# A minibinder against a bacterial SDR family oxidoreductase

Our target is a bacterial oxidoreductase of the short-chain dehydrogenase/reductase (SDR) family, possibly one domain of a larger protein. The site is an exposed strand edge with its neighboring helices and loops, and we approach it with a 77-residue minibinder.

The target sequence: LPPEELLELPLVKDIEDSLYAYQISKRCNALRVMSEAVKWGKRGARINCISAGIIFTPLAYDELNSAERGAFYRNMLDKSPAGRGGTPDEIGALAEFLFGPNGTYITGSDLLIDGGATASYKYGELRPQ

The starting binder: SSKKYRGIMINGNDGSMFYATVDSDDENPGLSFESIIELMRNPPGVFEKAEAALDRVIEEEGEEAAKLVSPVIVNFF

Computed backbone of the complex, before any changes:
């Protein structure tokens, strides 16, 4: 392997491990939320899950500006239907809807808000080659 | 009738937890920039913290207040 590629192998693996950990955690939380919603409903309470894509936070900002990881994440955004990351305000608006009176029929749910990135991984330009 | 809904935003990636707004009249409606930062700093215990928050509301305000509680687990990419 060329020297510059040797330096990148741990970074690529690190990104892939992080994506895998995210998918596992997301699925576990979604299933746990569904089971908890049944129990919580007996007390009249609700519980839900939001699965967010890349949201422009300080943490995501650091990742997007990193020399090693930034290109990977920008490619994800470019190839998603929305073509951009989400904002904290967009996540907050969804959460507020779920908290409030208009969300009282929503419980046990996983609400995907990711600009279509997941769809692009399944059916679009982000499909594994 | 004026109801105060209670939200708890919980980082599903590492189990950390933060308080969400209870009043939609707040200038920070729902998940604010500061709330996201706080979420990333809080320790794990996602579902335990959510259940503790429900128990606290019921203890302090009675069983009818439970219908106003709606924690949200957020999986951040």
């Amino acid at each position: 392997l060329p020297p510059e590629e040797l330096l990148e192998l741990p970074l690529v693996k690190d990104i892939e491990d992080s994506l895998y950990a995210y998918q596992i955690s997301k699925r576990c939380n979604a299933l746990r939320v569904m089971s908890e919603a049944v129990k919580w409903g007996k007390r009249g309470a609700r519980i839900n899950c939001i699965s967010a894509g890349i949201i422009f936070t300080p943490l995501a900002y650091d990742e997007l500006n990193s020399a090693e990881r930034g290109a990977f994440y920008r490619n994800m955004l470019d190839k998603s239907p929305a073509g951009r990351g989400g904002t904290p305000d967009e996540i907050g608006a969804l959460a507020e809807f779920l908290f409030g009176p208009n969300g009282t029929y929503i419980t046990g749910s996983d609400l995907l808000i990711d600009g279509g990135a997941t769809a692009s991984y399944k059916y679009g330009e982000l499909r594994p080659q | 009738s004026s109801k105060k809904y209670r939200g708890i935003m919980i980082n599903g990636n590492d189990g950390s937890m933060f308080y969400a707004t209870v009043d939609s009249d707040d200038e920070n409606p729902g998940l604010s920039f500061e709330s996201i930062i706080e979420l990333m700093r809080n320790p794990p215990g996602v579902f335990e913290k959510a259940e503790a928050a429900l128990d606290r509301v019921i203890e302090e305000e009675g069983e009818e207040a439970a219908k106003l509680v709606s924690p949200v687990i957020v999986n951040f990419f």

In the starting model, the binder's fourth strand pairs with the target's backbone from Arg46 to Ala52. On one side, the binder's first helix lies against target Val33, Trp40 and Arg43. On the other, its sheet covers target Ala95, Phe99 and Pro101.

Every structure and outcome here is an in silico prediction, with binding judged from a modelled interface and never measured. Each mutant is built on the best design so far, the incumbent, and compared with it.

## The binder's sheet and its margins

We begin with F76Y, on the binder's fourth strand, which is predicted to be neutral. Phe76 only grazes target Tyr22 and Ala52, while the tyrosine rests against target Ile55. The added hydroxyl finds no steady hydrogen bond, and we keep phenylalanine.

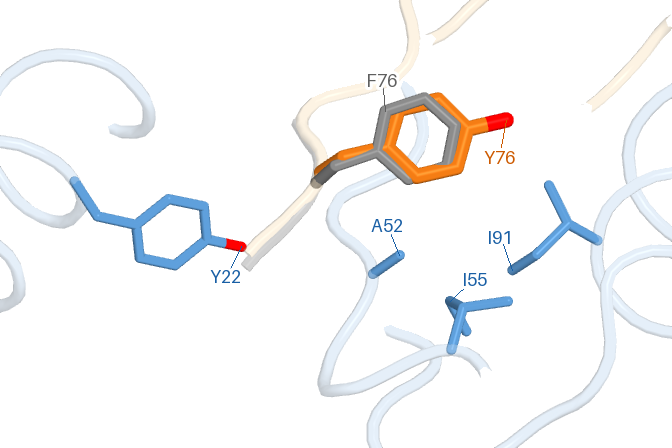
F76Y near target Tyr22, Ala52, Ile55 and Ile91, with the old side chain gray, the new one orange and target residues blue, as in all close-ups. Dashes in these pictures mark polar contacts in a single prediction; the text goes by what most predictions agree on, which may be fewer bonds.

With E34L, on the third strand, predicted binding is unchanged. Neither glutamate nor leucine makes lasting contact with the target, so the new hydrophobic surface has no partner there. Binder Val22 and Gly30 pick up contacts with target Glu96, to no evident benefit, and Glu34 stays.

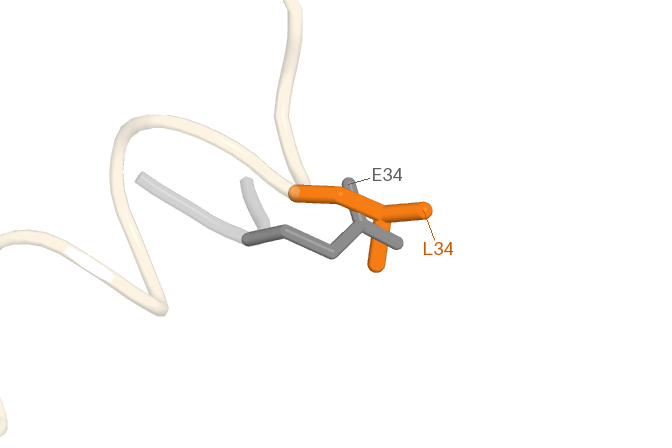
E34L, with no target residue close enough to draw.

A20K, on the second strand, ranks level with the incumbent. Alanine hardly reaches target Phe99, whereas lysine lies against that ring and forms a salt bridge with target Glu96. The cost of desolvating the charges and ordering a flexible side chain may cancel the gain. We keep alanine.

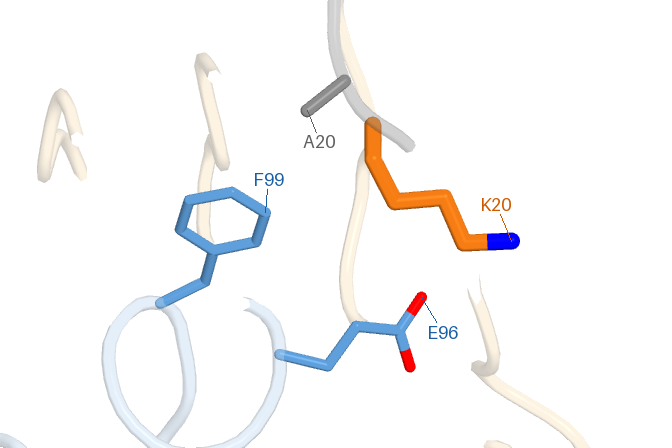
A20K beside target Glu96 and Phe99.

Next come L31Y and F77H together, a pair predicted to be neutral. On the third strand, Tyr31 extends leucine's contact with target Gly92 to Ala93 and Glu96, and hydrogen-bonds to the Ala93 backbone. At the binder's tail, His77 retains target Tyr22 and Gly53 but gives up phenylalanine's contacts with Leu19, Ile54, Tyr73 and Met76. A gain may be offsetting a loss, though we cannot separate the two. Neither change is kept.

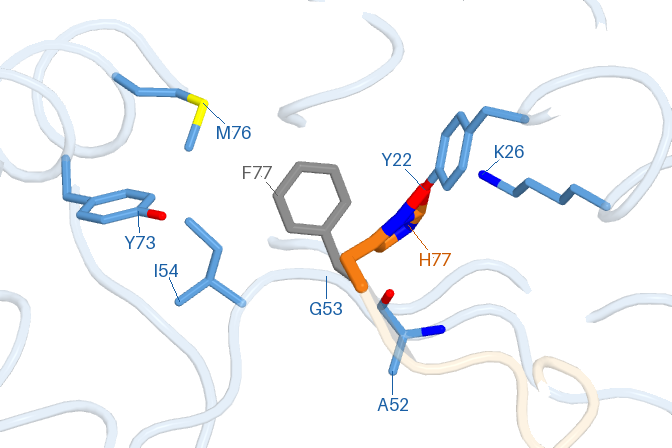
F77H among target Tyr22, Lys26, Ala52, Gly53, Ile54, Tyr73 and Met76.

K67M, in the second helix, leaves predicted binding where it was. Lysine just brushes target Gly44, and the methionine mutant forms a backbone hydrogen bond to it. That bond involves no side-chain atoms, and Lys67 remains.

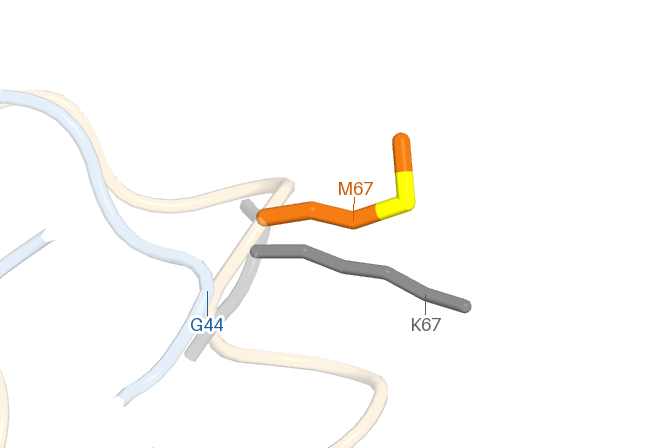
K67M next to target Gly44.

L31F also scores alongside the incumbent. Leucine sits against target Gly92, and phenylalanine meets target Phe99 instead. This looks like an even exchange of nonpolar contacts, so we stay with leucine.

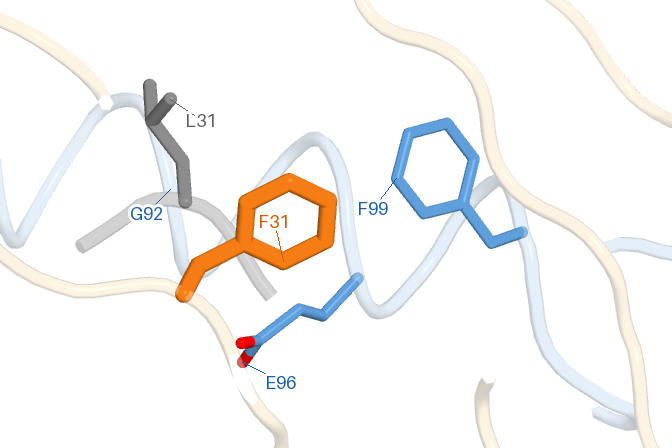
L31F near target Gly92, Glu96 and Phe99, with the old binder laid onto the new pose.

## The target's Pro101 loop and Trp40 helix

V22Y, on the binder's second strand, is predicted to be beneficial. Valine has no steady contact with the target, but tyrosine reaches target Gly100 and Pro101. A flat ring suits the exposed backbone of glycine and the ring of proline, which plausibly explains the gain, even though binder Met40 loses touch with target Thr57. This mutant becomes the incumbent.

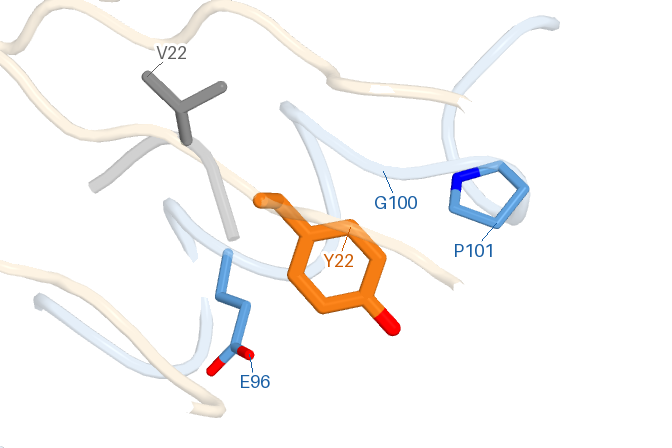
V22Y facing target Glu96, Gly100 and Pro101.

With L54F, in the first helix, predicted binding is improved. Both side chains touch target Trp40, Arg43 and Ala45, but the larger ring probably fills the space between the indole and the arginine more fully. Elsewhere, binder Ala20 and Tyr22 settle against target Phe99, while binder Gly12 and Val69 lose backbone hydrogen bonds. We carry Phe54 forward along with Tyr22.

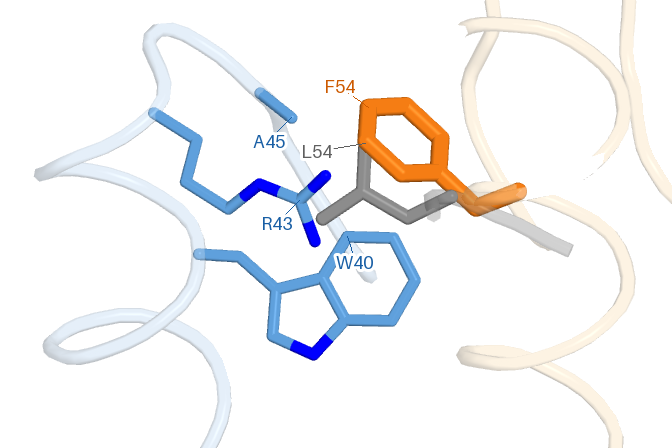
L54F against target Trp40, Arg43 and Ala45.

## The paired strand and its flanks

F76Y, now on this new background, scores below the incumbent. Tyrosine again rests on target Ile55, which phenylalanine only skims. Farther away, binder Tyr22 loses target Glu96 and Gly100, and binder Tyr5 loses target Thr104. A shift in the pose may be responsible: a change that is neutral in one design need not be neutral in another. Phe76 stays.

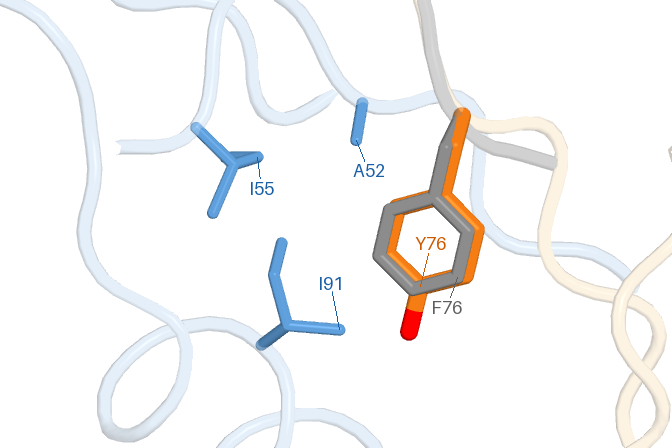
F76Y near target Ala52, Ile55 and Ile91.

The pair D55Y and S70L is predicted to be strongly deleterious. In the incumbent, Asp55 on the first helix forms a salt bridge with target Arg43, and Ser70 on the fourth strand hydrogen-bonds to the backbone of target Arg46 and touches Phe99. Tyrosine removes the charge, while leucine removes the hydroxyl and adds bulk. The model cannot place this mutant reliably, either change could be at fault, and both are dropped.

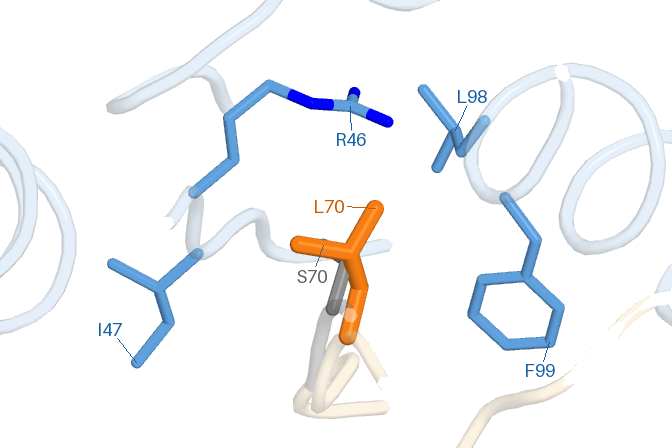
S70L beside target Arg46, Ile47, Leu98 and Phe99.

Y22K ranks far worse than the incumbent. Binder Tyr22 spreads across target Glu96, Phe99, Gly100 and Pro101, and with lysine there is no trustworthy pose. Although a glutamate is nearby, this patch seems to favor a broad ring over a flexible positive charge. Tyrosine is retained.

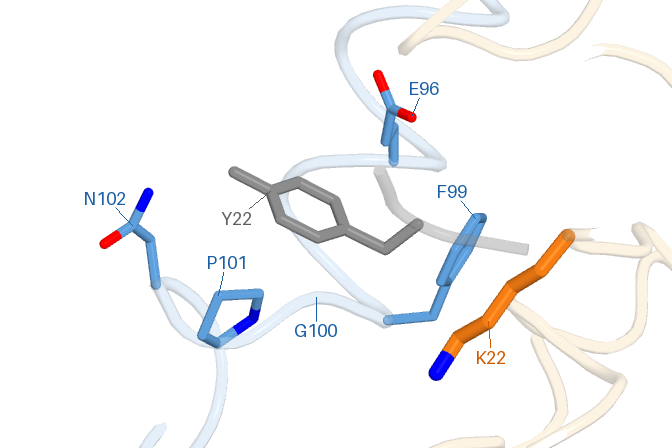
Y22K near target Glu96, Phe99, Gly100, Pro101 and Asn102, with the mutant laid onto the earlier design's pose.

For S70K alone, predicted binding is sharply reduced. Serine's fit between target Arg46 and Phe99 gives way to an uncertain docking. Charge repulsion from the arginine could contribute, but the mutant carrying uncharged leucine fared badly too, so crowding or loss of the serine hydroxyl is the more general guess. We keep serine.

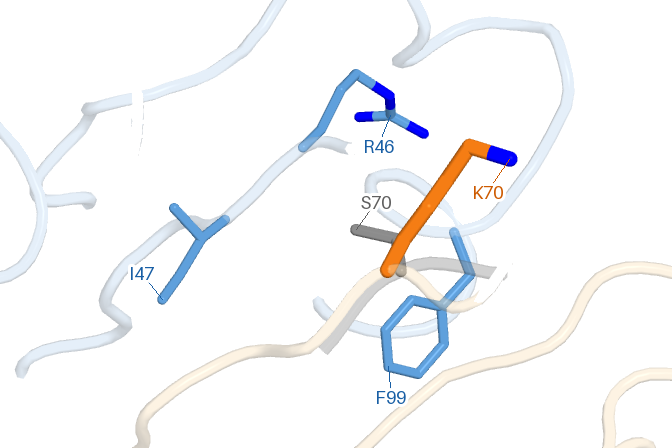
S70K beside target Arg46, Ile47 and Phe99.

K67R is predicted to be deleterious. Lysine and arginine alike make only glancing contact with target Gly44, and binder Ser70 gains some packing against target Arg46. These contacts do not explain the decline. Lys67 stays.

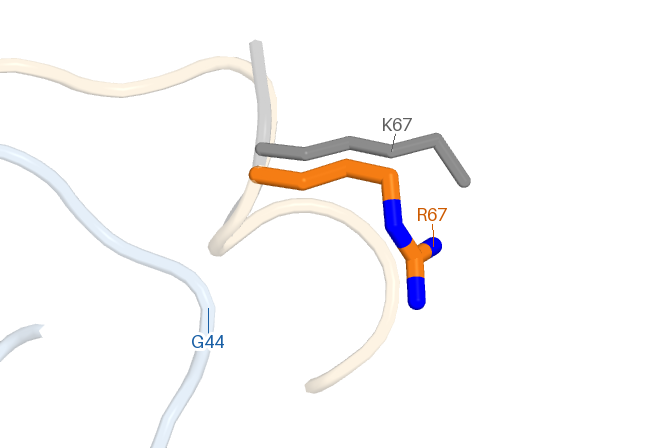
K67R next to target Gly44.

Y5W with I36T scores far below the incumbent. On the first strand, tyrosine covers target Gly100, Pro101 and Thr104, whereas tryptophan trades Thr104 for Phe99. In a binder loop, the smaller, more polar Thr36 loses isoleucine's contact with target Pro88. Binder Tyr22 also loses target Phe99 and Gly100, and Ala20 loses Phe99, so the indole may be displacing its neighbors. We cannot apportion the blame, and neither change is kept.

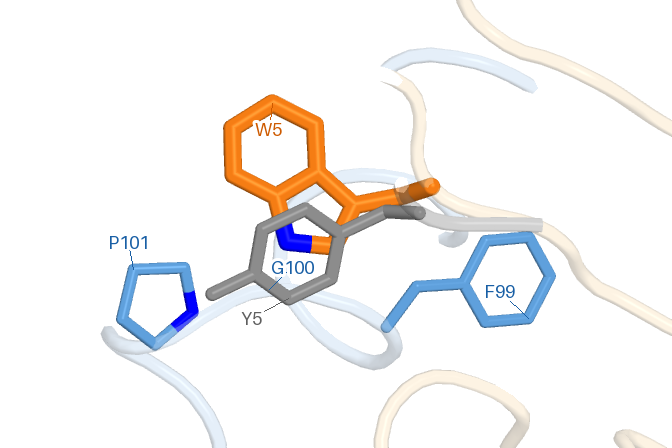
Y5W near target Phe99, Gly100 and Pro101, with the old binder laid onto the new pose.

Combining I36V with A66W greatly reduces predicted binding. Valine shortens the side chain that meets target Pro88. Tryptophan replaces a second-helix alanine lying just off target Arg43, Gly44 and Ala45, where a large ring may not fit. With no dependable pose and two changes at once, that remains conjecture. The incumbent stands.

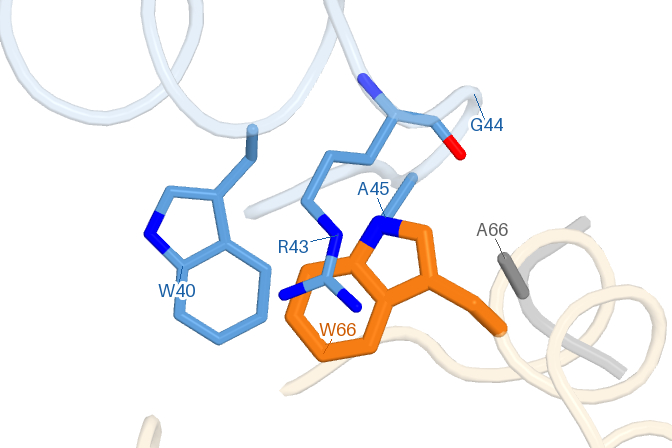
A66W near target Trp40, Arg43, Gly44 and Ala45.

I73T, in the middle of the fourth strand, ranks far worse. Ile73 packs against target Cys49 while its backbone pairs with target Asn48 and Ile50, and the mutant's placement is uncertain. Threonine is also branched and suits a strand, so the likely problem is a smaller, polar side chain in a nonpolar spot. Isoleucine stays.

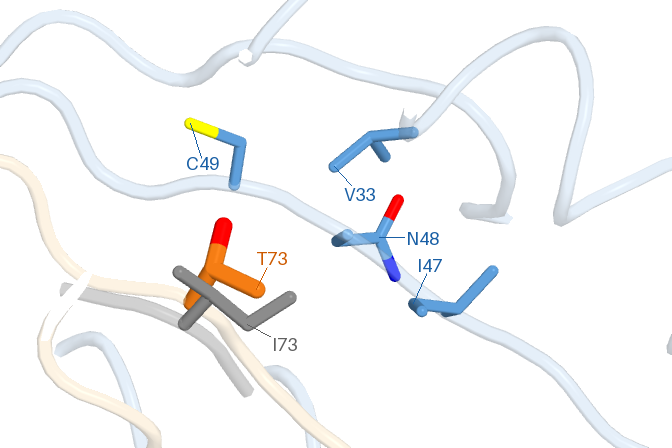
I73T among target Val33, Ile47, Asn48 and Cys49.

P44D together with P71A is predicted to be strongly beneficial. Position 44, in a binder loop, has no lasting target contact as either residue. On the fourth strand, Ala71 preserves proline's packing on target Trp40 and Ile47 and its backbone bond to Asn48, and adds a backbone hydrogen bond to Arg46. Proline lacks an amide hydrogen, so alanine plausibly completes the strand pairing. Binder Leu31 also moves from target Gly92 to Glu96 and Phe99. Neither change is tested alone, so the credit belongs to the pair, and both enter the incumbent.

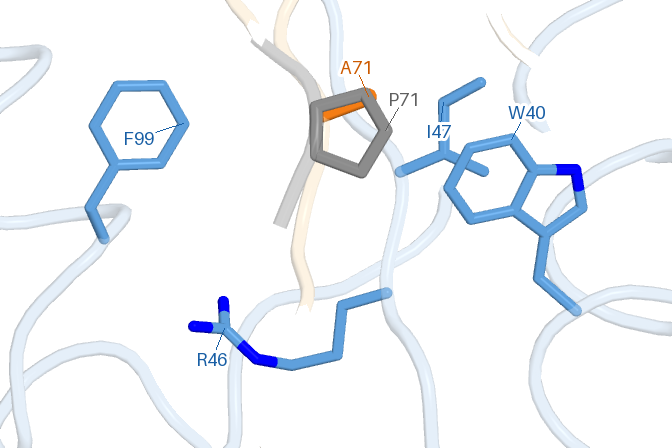
P71A beside target Trp40, Arg46, Ile47 and Phe99.

A50V, in the first helix, is predicted to be neutral. Alanine and valine both rest on target Trp40. Some packing is gained elsewhere, while the salt bridges from binder Glu48 to target Arg32 and from binder Asp55 to target Arg43 are lost. These effects may balance, and we keep alanine.

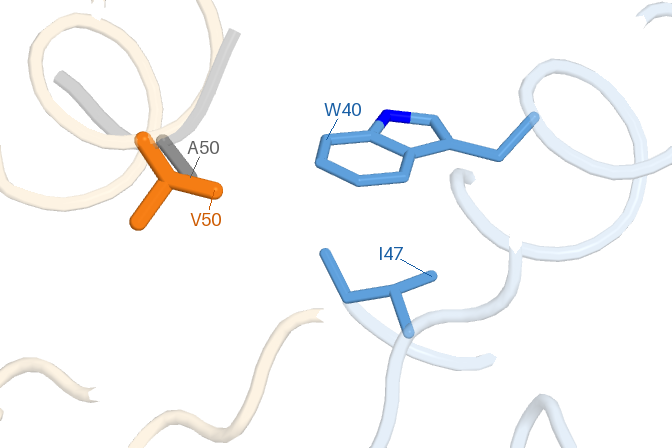
A50V against target Trp40 and Ile47.

## The interface as a whole

The best design carries V22Y, L54F, P44D and P71A. It ranks far better than the start, and its interface is predicted with confidence.

Its sequence: SSKKYRGIMINGNDGSMFYATYDSDDENPGLSFESIIELMRNPDGVFEKAEAAFDRVIEEEGEEAAKLVSAVIVNFF

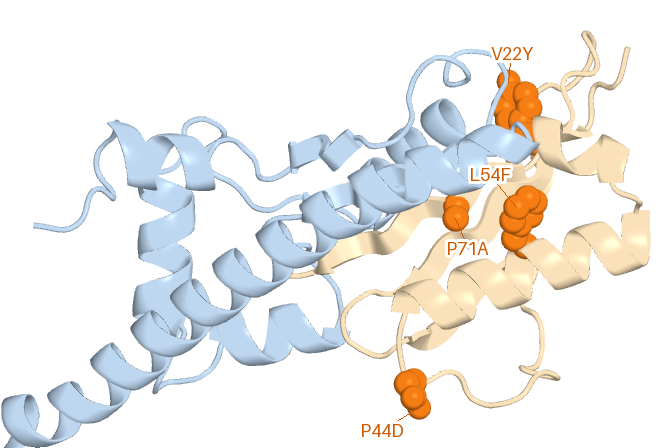
The final complex, with the target pale blue, the binder pale orange and the side chains that differ from the start as orange spheres.

So what does this target want? The predictions favor a continuous binder strand, from Val69 to Asn75, paired with the target's exposed edge. Along it they favor a small serine at 70, hydrophobic isoleucine at 73 and, on the evidence of a paired change, alanine at 71 with aspartate at 44. In the model, binder Val72 and Val74 pack on target Ile50, Asn75 hydrogen-bonds to target Asn29 and Ser51, and Phe77 caps the strand.

On the flanks, the predictions favor aromatic rings at binder position 22, over target Gly100 and Pro101, and at 54, against target Trp40 and Arg43. Binder Tyr5, Met9 and Phe47 supply further packing. Acidic side chains meet target Arg32 and Arg43, although extra polar contacts do not reliably improve the ranking.

The predictions argue against lysine at binder positions 22 or 70, threonine at 73, arginine at 67 and, once the flanking rings are in place, tyrosine at 76. Tryptophan at 5 or 66, tyrosine at 55, leucine at 70 and smaller residues at 36 are also suspect, though each is seen only in combination.